# Side-chain replacements in a minibinder against the ZHER2 affibody

The target was the ZHER2 affibody, an engineered protein derived from Staphylococcus aureus.

Target sequence: MGSSHHHHHHLQVDNKFNKEMRNAYWEIALLPNLNNQQKRAFIRSLYDDPSQSANLLAEAKKLNDAQAPK

Starting binder sequence: NLSPGELEEEARRRKAFSRRMVEKALSLLPPDSEDARNIRKALEEAEKQNALEGAEFLDILRDGIPVMLAGNPKAHKEYAKEKAKEEAALNA

Here is the predicted structure of the unmutated complex.
Amino acid sequence: MGSSHHHHHHLQVDNKFNKEMRNAYWEIALLPNLNNQQKRAFIRSLYDDPSQSANLLAEAKKLNDAQAPK
Amino acid sequence: NLSPGELEEEARRRKAFSRRMVEKALSLLPPDSEDARNIRKALEEAEKQNALEGAEFLDILRDGIPVMLAGNPKAHKEYAKEKAKEEAALNA
């Protein structure tokens, strides 16, 4: 604990990654029918614009359902 | 250009690095938290995958660690220090 750090940077990161974004992240990461490149693309977009978390999750779920085994 | 064997070895090293970082994050989370449960499930999934796919999946998990630690600035700081040490060792 010897280092002094600016808590302000960590708080800004915390605000960017709220509970809704955390939920969208995990739901996307664990979708069974997306490949890792697709997951990474959605998670990148989530990172770039967290305000879109609900929309990105919905799109990821739609693609996941479309790729489900019949 | 790397040979097929060199590519696979690089993927194994990358997978091992990302696994260590994800496991470090797990050690900083409450063991009964949703994030800890999800990490354990995801680690099991990564082990089922080949080296290249598993490394990429673990990279996805590693990218999410700041989100998982967002409510705990002390843990986030400890993770960042460990990540910097591991990246330096990896590139040595």
């Amino acid at each position: 604990m010897g280092s002094s750090h600016h808590h302000h940077h960590h708080l800004q990161v915390d605000n960017k990654f709220n509970k809704e974004m955390r939920n969208a992240y995990w739901e996307i990461a664990l979708l069974p029918n997306l490949n890792n490149q697709q997951k990474r693309a959605f998670i990148r977009s989530l990172y770039d614009d967290p305000s879109q978390s609900a929309n990105l999750l919905a799109e990821a779920k739609k693609l996941n359902d479309a790729q489900a085994p019949k | 250009n790397l040979s097929p064997g060199e590519l696979e070895e690089e993927a194994r090293r990358r997978k091992a690095f990302s696994r260590r970082m994800v496991e470090k994050a797990l050690s900083l989370l409450p063991p009964d938290s949703e994030d800890a449960r999800n990490i354990r499930k995801a680690l099991e999934e990564a082990e089922k995958q080949n080296a290249l796919e598993g490394a990429e999946f673990l990279d996805i998990l590693r990218d999410g660690i700041p989100v998982m630690l967002a409510g705990n600035p002390k843990a986030h700081k400890e993770y960042a220090k460990e990540k910097a040490k591991e990246e330096a060792a990896l590139n040595a």

All structures and binding changes were computed predictions, not laboratory measurements.

## Gly64 to Glu

Replacing Gly64 with Glu in helix 3 of the binder was predicted to be neutral, and the starting design remained the template, the best design so far. Glycine had only grazed target Tyr25. Glutamate lay against target Tyr25 and Tyr47 and hydrogen-bonded to the latter, but binder Leu61 lost its backbone hydrogen bond to Tyr25. The gains and the loss may have cancelled.

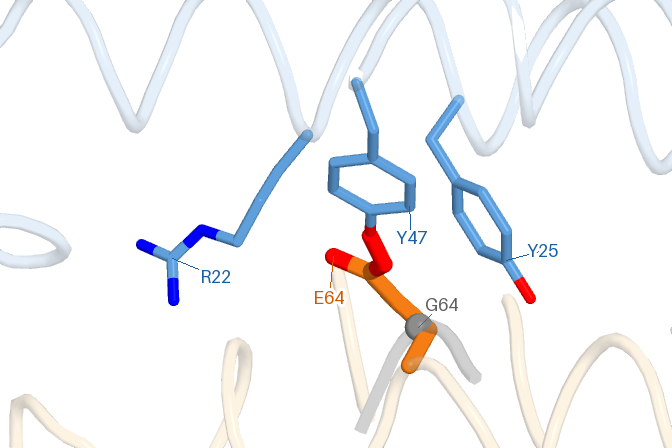
Gly64 to Glu, with the old residue in gray, the new side chain in orange and target Arg22, Tyr25 and Tyr47 in blue. These views use one predicted model apiece and draw its polar contacts as dashes; the description keeps to bonds found in a majority of the models.

## Gln49 to Leu

Gln49 to Leu, in a binder loop, left predicted binding about the same and was not kept. Leucine could not reproduce the glutamine's hydrogen bond to target Asn36 and found no lasting partner. Binder Phe57 also lost contact with Asn36, suggesting that neither interaction contributed much.

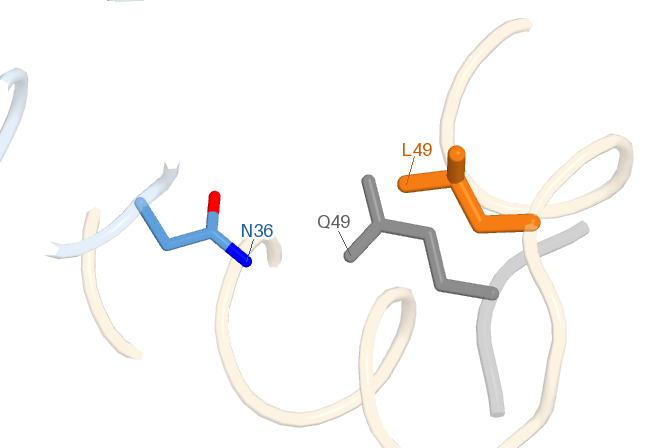
Gln49 to Leu, shown with target Asn36.

## Glu45 to Met

The helix 2 replacement Glu45 to Met was predicted to be beneficial. Glutamate had made no persistent contact with the target, whereas methionine rested against target Leu30. A flexible, nonpolar side chain suits a leucine surface, and this apparently outweighed the loss of the backbone hydrogen bond between binder Leu61 and target Tyr25. The mutant became the template.

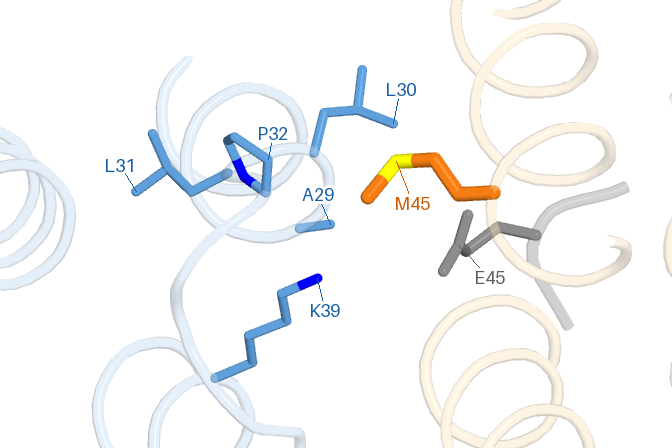
Glu45 to Met, with target Ala29, Leu30, Leu31, Pro32 and Lys39.

## Ala42 to Arg

Ala42 to Arg, also in helix 2, was expected to reduce affinity and was discarded. The small alanine had sat just within reach of target Trp26 and Leu30. Arginine contacted Leu30 but brought its positive charge close to target Lys39. The binder shifted, and its Asn38, Lys41 and Met45 all came away from Leu30. New contacts elsewhere, including a salt bridge from binder Glu34 to target Arg22, did not compensate. Both crowding and repulsion probably contributed.

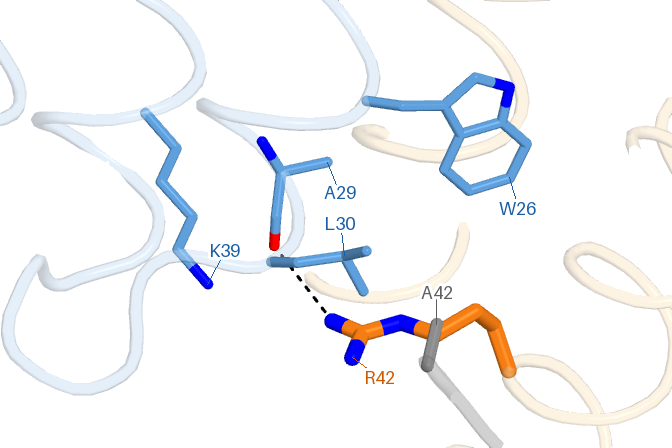
Ala42 to Arg, with target Trp26, Ala29, Leu30 and Lys39.

## Met68 to Glu

Predicted binding was weaker with Met68 to Glu in helix 3, so the template stood. Methionine had lain against the rings of target Tyr25 and Trp26, while glutamate merely brushed target Arg22. The hydrogen bond from binder Asp35 to Trp26 also disappeared. This aromatic patch appeared to prefer nonpolar cover to a carboxylate, even with an arginine nearby.

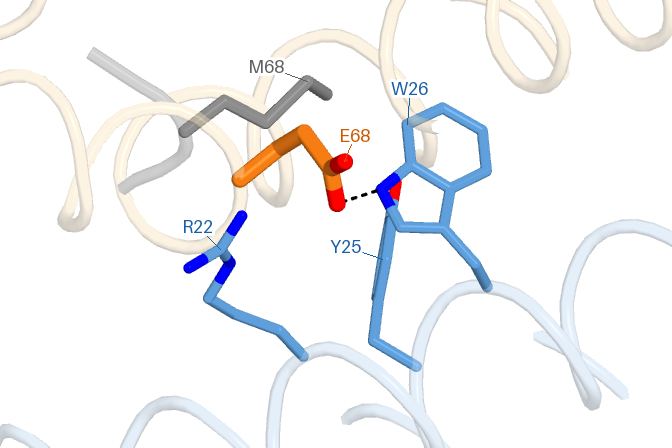
Met68 to Glu, with target Arg22, Tyr25 and Trp26.

## Phe57 to Leu

The Phe57 to Leu mutant was inferior by the score and was not retained. From helix 3, phenylalanine had pressed against target Asn36, but leucine made only glancing contact with target Ala29 and Asn36. Although binder Asp59 gained a salt bridge to target Arg40, the smaller side chain presumably filled the space less well than the broad ring.

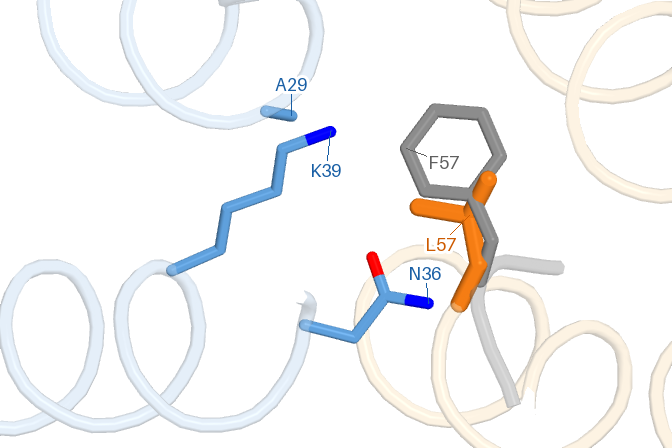
Phe57 to Leu, with target Ala29, Asn36 and Lys39.

## Lys41 to Ser, Glu53 to Pro and Ile60 to Met

Together, Lys41 to Ser, Glu53 to Pro and Ile60 to Met were predicted to be strongly deleterious, and none was kept. In the template, Lys41 of helix 2 contacted target Leu30. On helix 3, Glu53 hydrogen-bonded to target Asn36, and Ile60 lay against target Asn36 and Arg40. The mutant could not be placed reliably on the target, so its contacts were unknown. Proline may have disturbed the helix, but no replacement could be singled out.

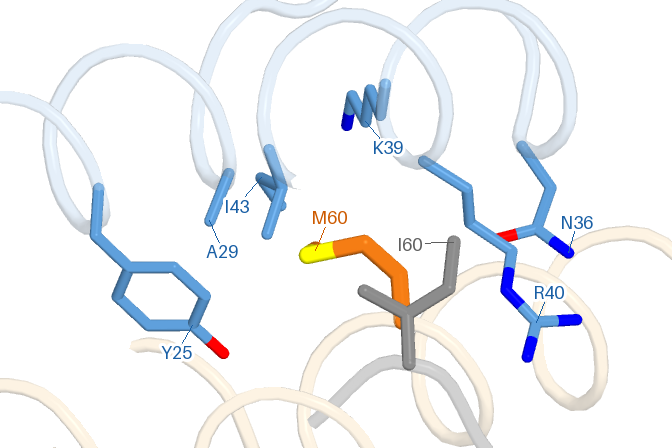
Ile60 to Met, with target Tyr25, Ala29, Asn36, Lys39, Arg40 and Ile43.

## Asn38 to Asp

Asn38 to Asp in helix 2 was expected to hurt, leaving the template unchanged. Asparagine had nestled against target Trp26 and Leu30, and no dependable binding arrangement emerged with aspartate. Because the two residues are nearly the same size, the likely cost was placing a negative charge against a nonpolar surface.

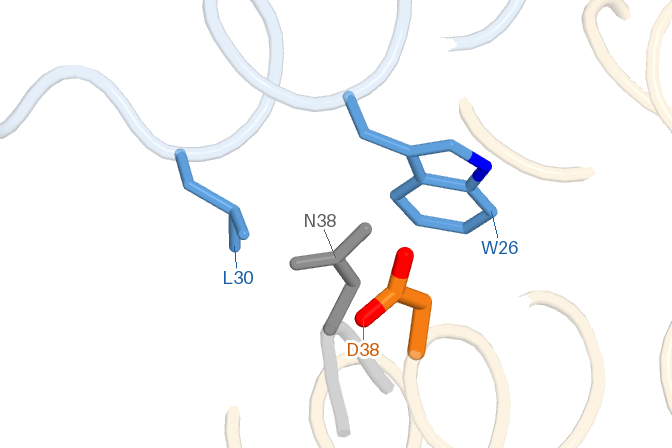
Asn38 to Asp, with target Trp26 and Leu30.

## Gly64 to Tyr

With Gly64 to Tyr, predicted binding was much stronger. Glycine had scarcely reached target Tyr25 and Tyr47, whereas tyrosine settled against target Tyr25 and Trp26. Its ring probably filled a vacancy among the target's aromatic side chains, a setting less suited to the charged glutamate tried earlier. This mutant, which also carried Met45, became the template.

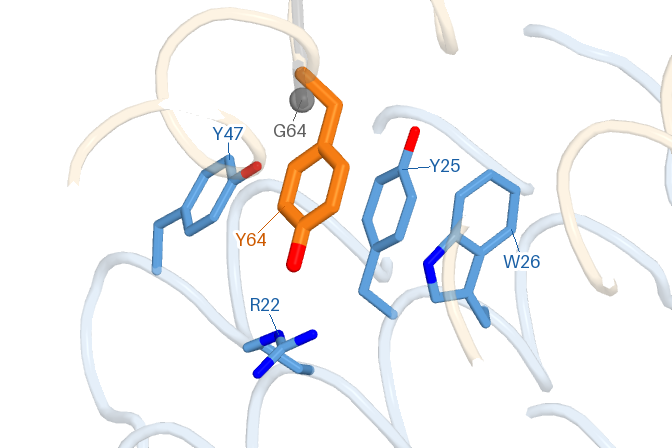
Gly64 to Tyr, with target Arg22, Tyr25, Trp26 and Tyr47.

## Ile39 to Ala

Ile39 to Ala in helix 2 was predicted to be neutral and was not adopted. Isoleucine had leaned on target Trp26, which alanine only skimmed. The extra bulk seemed dispensable, perhaps because other binder residues also covered the tryptophan.

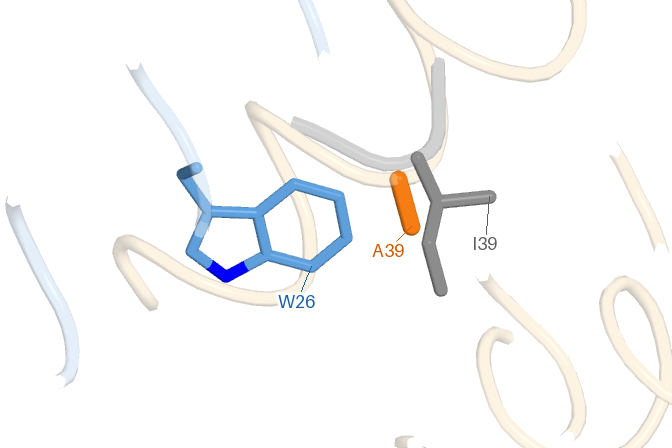
Ile39 to Ala, shown with target Trp26.

## Arg62 to Val, His76 to Leu and Lys81 to Glu

The combination of Arg62 to Val in helix 3 with His76 to Leu and Lys81 to Glu in helix 4 was expected to enhance affinity. None of these positions held a stable contact with the target before or after, so their contacts did not explain the gain. An indirect effect on the binder's fold or net charge was possible. All three entered the template, their separate contributions unknown.

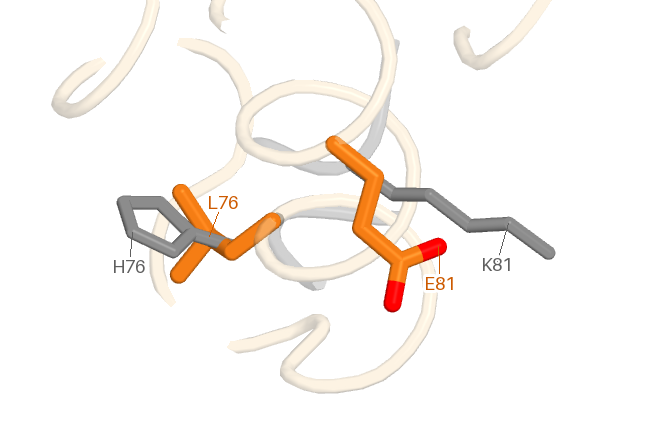
His76 to Leu and Lys81 to Glu, with the old binder overlaid on the new pose and no target residue near enough to draw.

## Ile39 to Ala, Asp63 to Thr and Tyr64 to Val

Predicted binding was far weaker for the mutant carrying Ile39 to Ala, Asp63 to Thr and Tyr64 to Val, which was discarded. Binder Ala39 still met target Trp26. Thr63, however, lost the aspartate's salt bridge to target Arg40 and its contact with target His10. Tyr64 had spanned target Phe17, Tyr25, Trp26 and Tyr47 in this template, and valine kept only Tyr25. A new salt bridge from binder Asp35 to target Arg22 did not make up the difference. Since Ala39 alone had been neutral in the previous template, the two helix 3 replacements were the likelier causes.

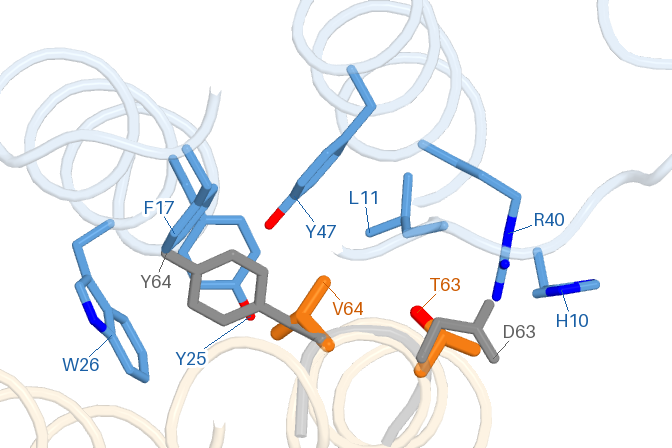
Tyr64 to Val and Asp63 to Thr, with target His10, Leu11, Phe17, Tyr25, Trp26, Arg40 and Tyr47.

## Ala70 to Phe

Ala70 to Phe, in a binder loop, was expected neither to help nor to hurt, and the template stood. Alanine had lightly touched target Val13, and phenylalanine formed no lasting contact. The added ring apparently found no surface to cover at this edge of the interface.

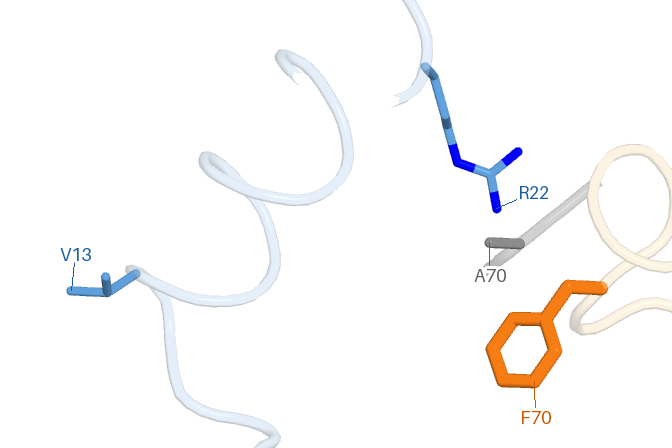
Ala70 to Phe, with target Val13 and Arg22.

## Asn38 to Lys, Ala55 to Leu and Tyr64 to Pro

Combining Asn38 to Lys, Ala55 to Leu and Tyr64 to Pro was predicted to be highly deleterious. The mutant gave no trustworthy model of the complex and was dropped. Proline removed the ring that had covered the target's aromatic cluster and may have distorted helix 3, while lysine put a charge where Asn38 had met target Trp26 and Leu30. Binder Ala55 had made no consistent target contact. The three effects could not be separated.

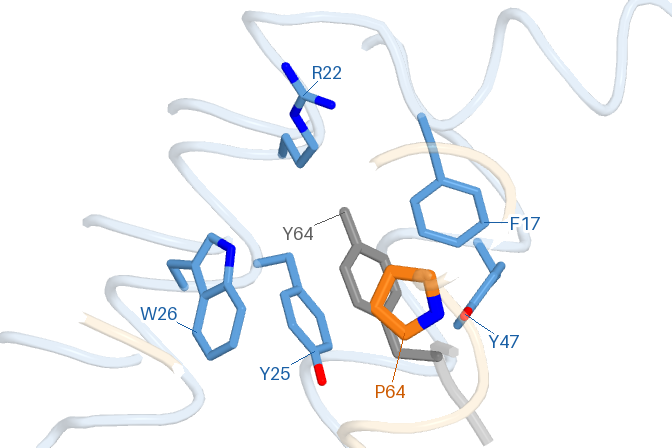
Tyr64 to Pro, with target Phe17, Arg22, Tyr25, Trp26 and Tyr47.

## Asp35 to Glu, Phe57 to Asn and Asp59 to Tyr

Asp35 to Glu, Phe57 to Asn and Asp59 to Tyr were jointly expected to reduce affinity sharply and were not kept. In the template, Asp35 hydrogen-bonded to target Trp26, Phe57 lay against target Lys39, and Asp59 formed a salt bridge with target Arg40. The mutant's position on the target was uncertain. Loss of the ring at 57 was a plausible contributor, given the earlier leucine result, as was loss of the charge at 59.

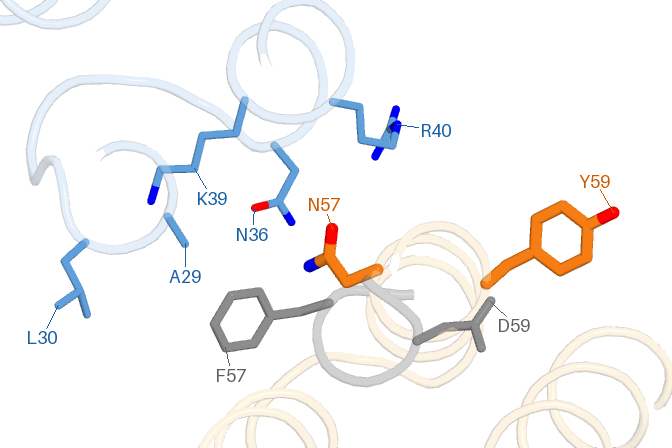
Phe57 to Asn and Asp59 to Tyr, with target Ala29, Leu30, Asn36, Lys39 and Arg40.

## Tyr64 to Ile

Tyr64 to Ile was inferior by the score, and tyrosine stayed in the template. Isoleucine retained target Tyr25 and Trp26 and added target Ile43, but no longer reached Phe17 or Tyr47. As the binder shifted, its Val67 gained contact with target Tyr25 and its Met68 with target Arg22 and Tyr25, while its Ile60 lost a backbone hydrogen bond to Tyr25. Hydrophobicity alone seemed insufficient to match the reach and flat shape of tyrosine.

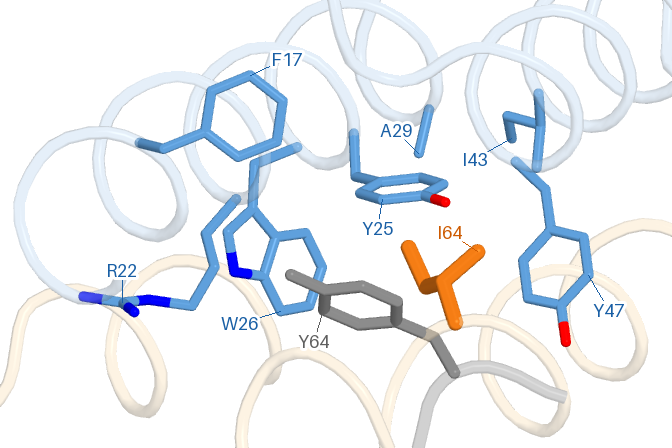
Tyr64 to Ile, with target Phe17, Arg22, Tyr25, Trp26, Ala29, Ile43 and Tyr47.

## Asn38 to Asp, Ile39 to Val and Val67 to Ala

Predicted binding fell steeply with Asn38 to Asp, Ile39 to Val and Val67 to Ala, and the mutant was set aside. In the template, Asn38 and Ile39 both met target Trp26, Asn38 also met target Leu30, and Val67 in helix 3 made a backbone hydrogen bond to target Arg22. The new contacts could not be modelled with confidence. Asp38 had been unfavorable alone and probably contributed again, while the effects of the two shortened side chains remained unresolved.

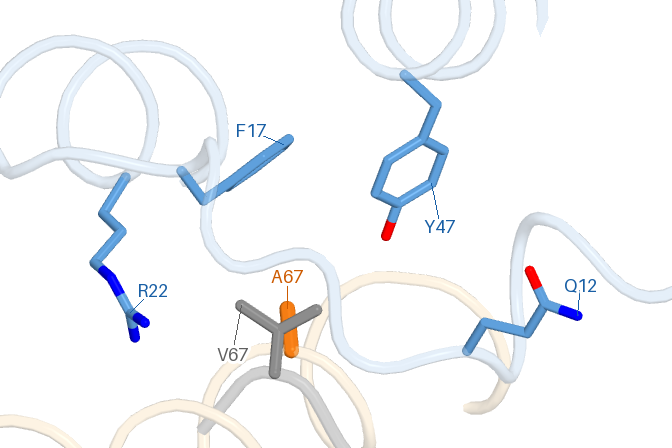
Val67 to Ala, with the mutant overlaid on the template's pose beside target Gln12, Phe17, Arg22 and Tyr47.

## Pro66 to Lys

Pro66 to Lys in helix 3 made little difference to predicted binding and was not carried forward. Proline had made marginal contact with target Val13, and lysine had no steady partner, suggesting that this position added little to the interface.

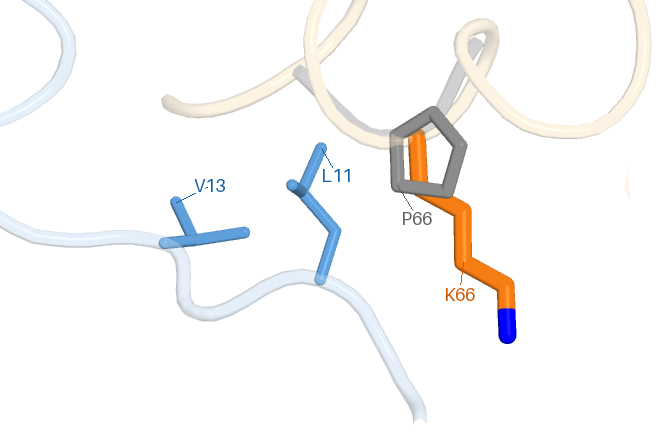
Pro66 to Lys, with target Leu11 and Val13.

## Ile60 to Tyr, Leu61 to Gln and Pro66 to Asn

The helix 3 replacements Ile60 to Tyr, Leu61 to Gln and Pro66 to Asn were together expected to hurt greatly and were rejected. Binder Tyr60 preserved the backbone hydrogen bond to target Tyr25 and the contact with target Arg40, but lost target Asn36. Gln61 still met target Trp26 and added both packing and a hydrogen bond with Tyr25. Asn66 gave up the faint contact with target Val13, and binder Asp63 lost its salt bridge to Arg40. That broken bridge, excess bulk at 60 or partial burial of a polar amide at 61 could each have contributed.

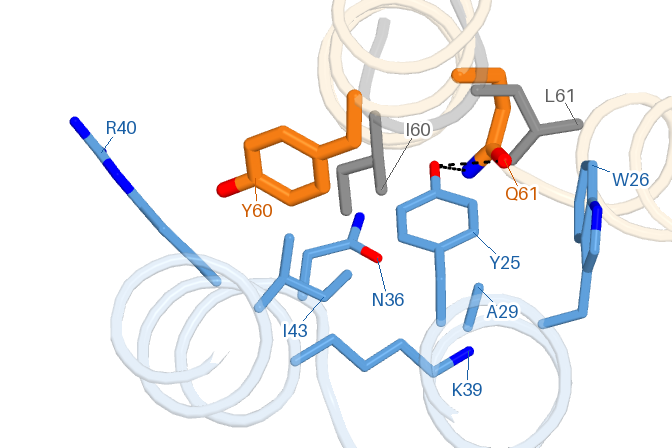
Ile60 to Tyr and Leu61 to Gln, with target Tyr25, Trp26, Ala29, Asn36, Lys39, Arg40 and Ile43.

## Final design and interface preferences

The best design carried Glu45 to Met, Arg62 to Val, Gly64 to Tyr, His76 to Leu and Lys81 to Glu. Its predicted binding was much stronger than that of the starting binder, and its interface was modelled with confidence.

Final binder sequence: NLSPGELEEEARRRKAFSRRMVEKALSLLPPDSEDARNIRKALEMAEKQNALEGAEFLDILVDYIPVMLAGNPKALKEYAEEKAKEEAALNA

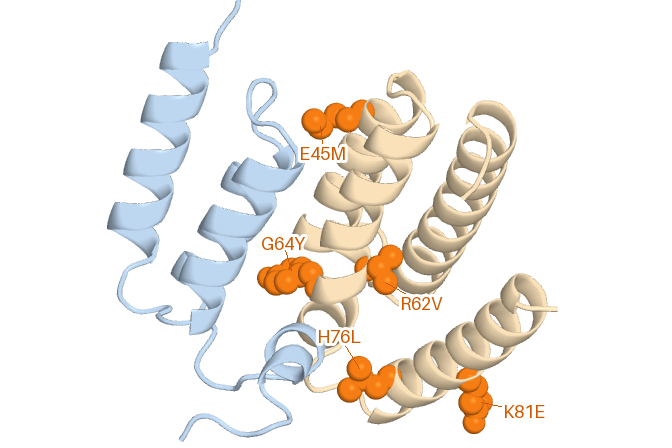
The final complex, with the target in pale blue, the binder in pale orange and side chains that differ from the start as orange spheres.

The predictions favored a binder whose helices 2 and 3 covered the target's aromatic cluster and nearby Leu30. At binder position 64, a large aromatic side chain was the best option tried, with tyrosine reaching target Phe17, Tyr25, Trp26 and Tyr47. Also favored were nonpolar Met68 against Trp26, Met45 against Leu30, uncharged Asn38 against both, and a small residue at 42. Binder Leu61 and Asp35 added packing and a hydrogen bond, respectively, at Trp26.

On the more polar side of the site, the preferred design kept the ring of Phe57 against target Lys39, Ile60 against target Asn36 and Arg40, and a backbone hydrogen bond between Glu53 and target Asn36. Its acidic Asp59 and Asp63 paired with Arg40. Of these binder residues, only Phe57 was tested alone. Positions 39, 49, 66 and 70 tolerated the single replacements tried.

The predictions disfavored negative charge at binder positions 38 and 68, a bulky cation at 42, and smaller aliphatic side chains in place of the rings at 57 and 64. New prolines in helix 3 also appeared unfavorable, although that evidence came only from combined mutants.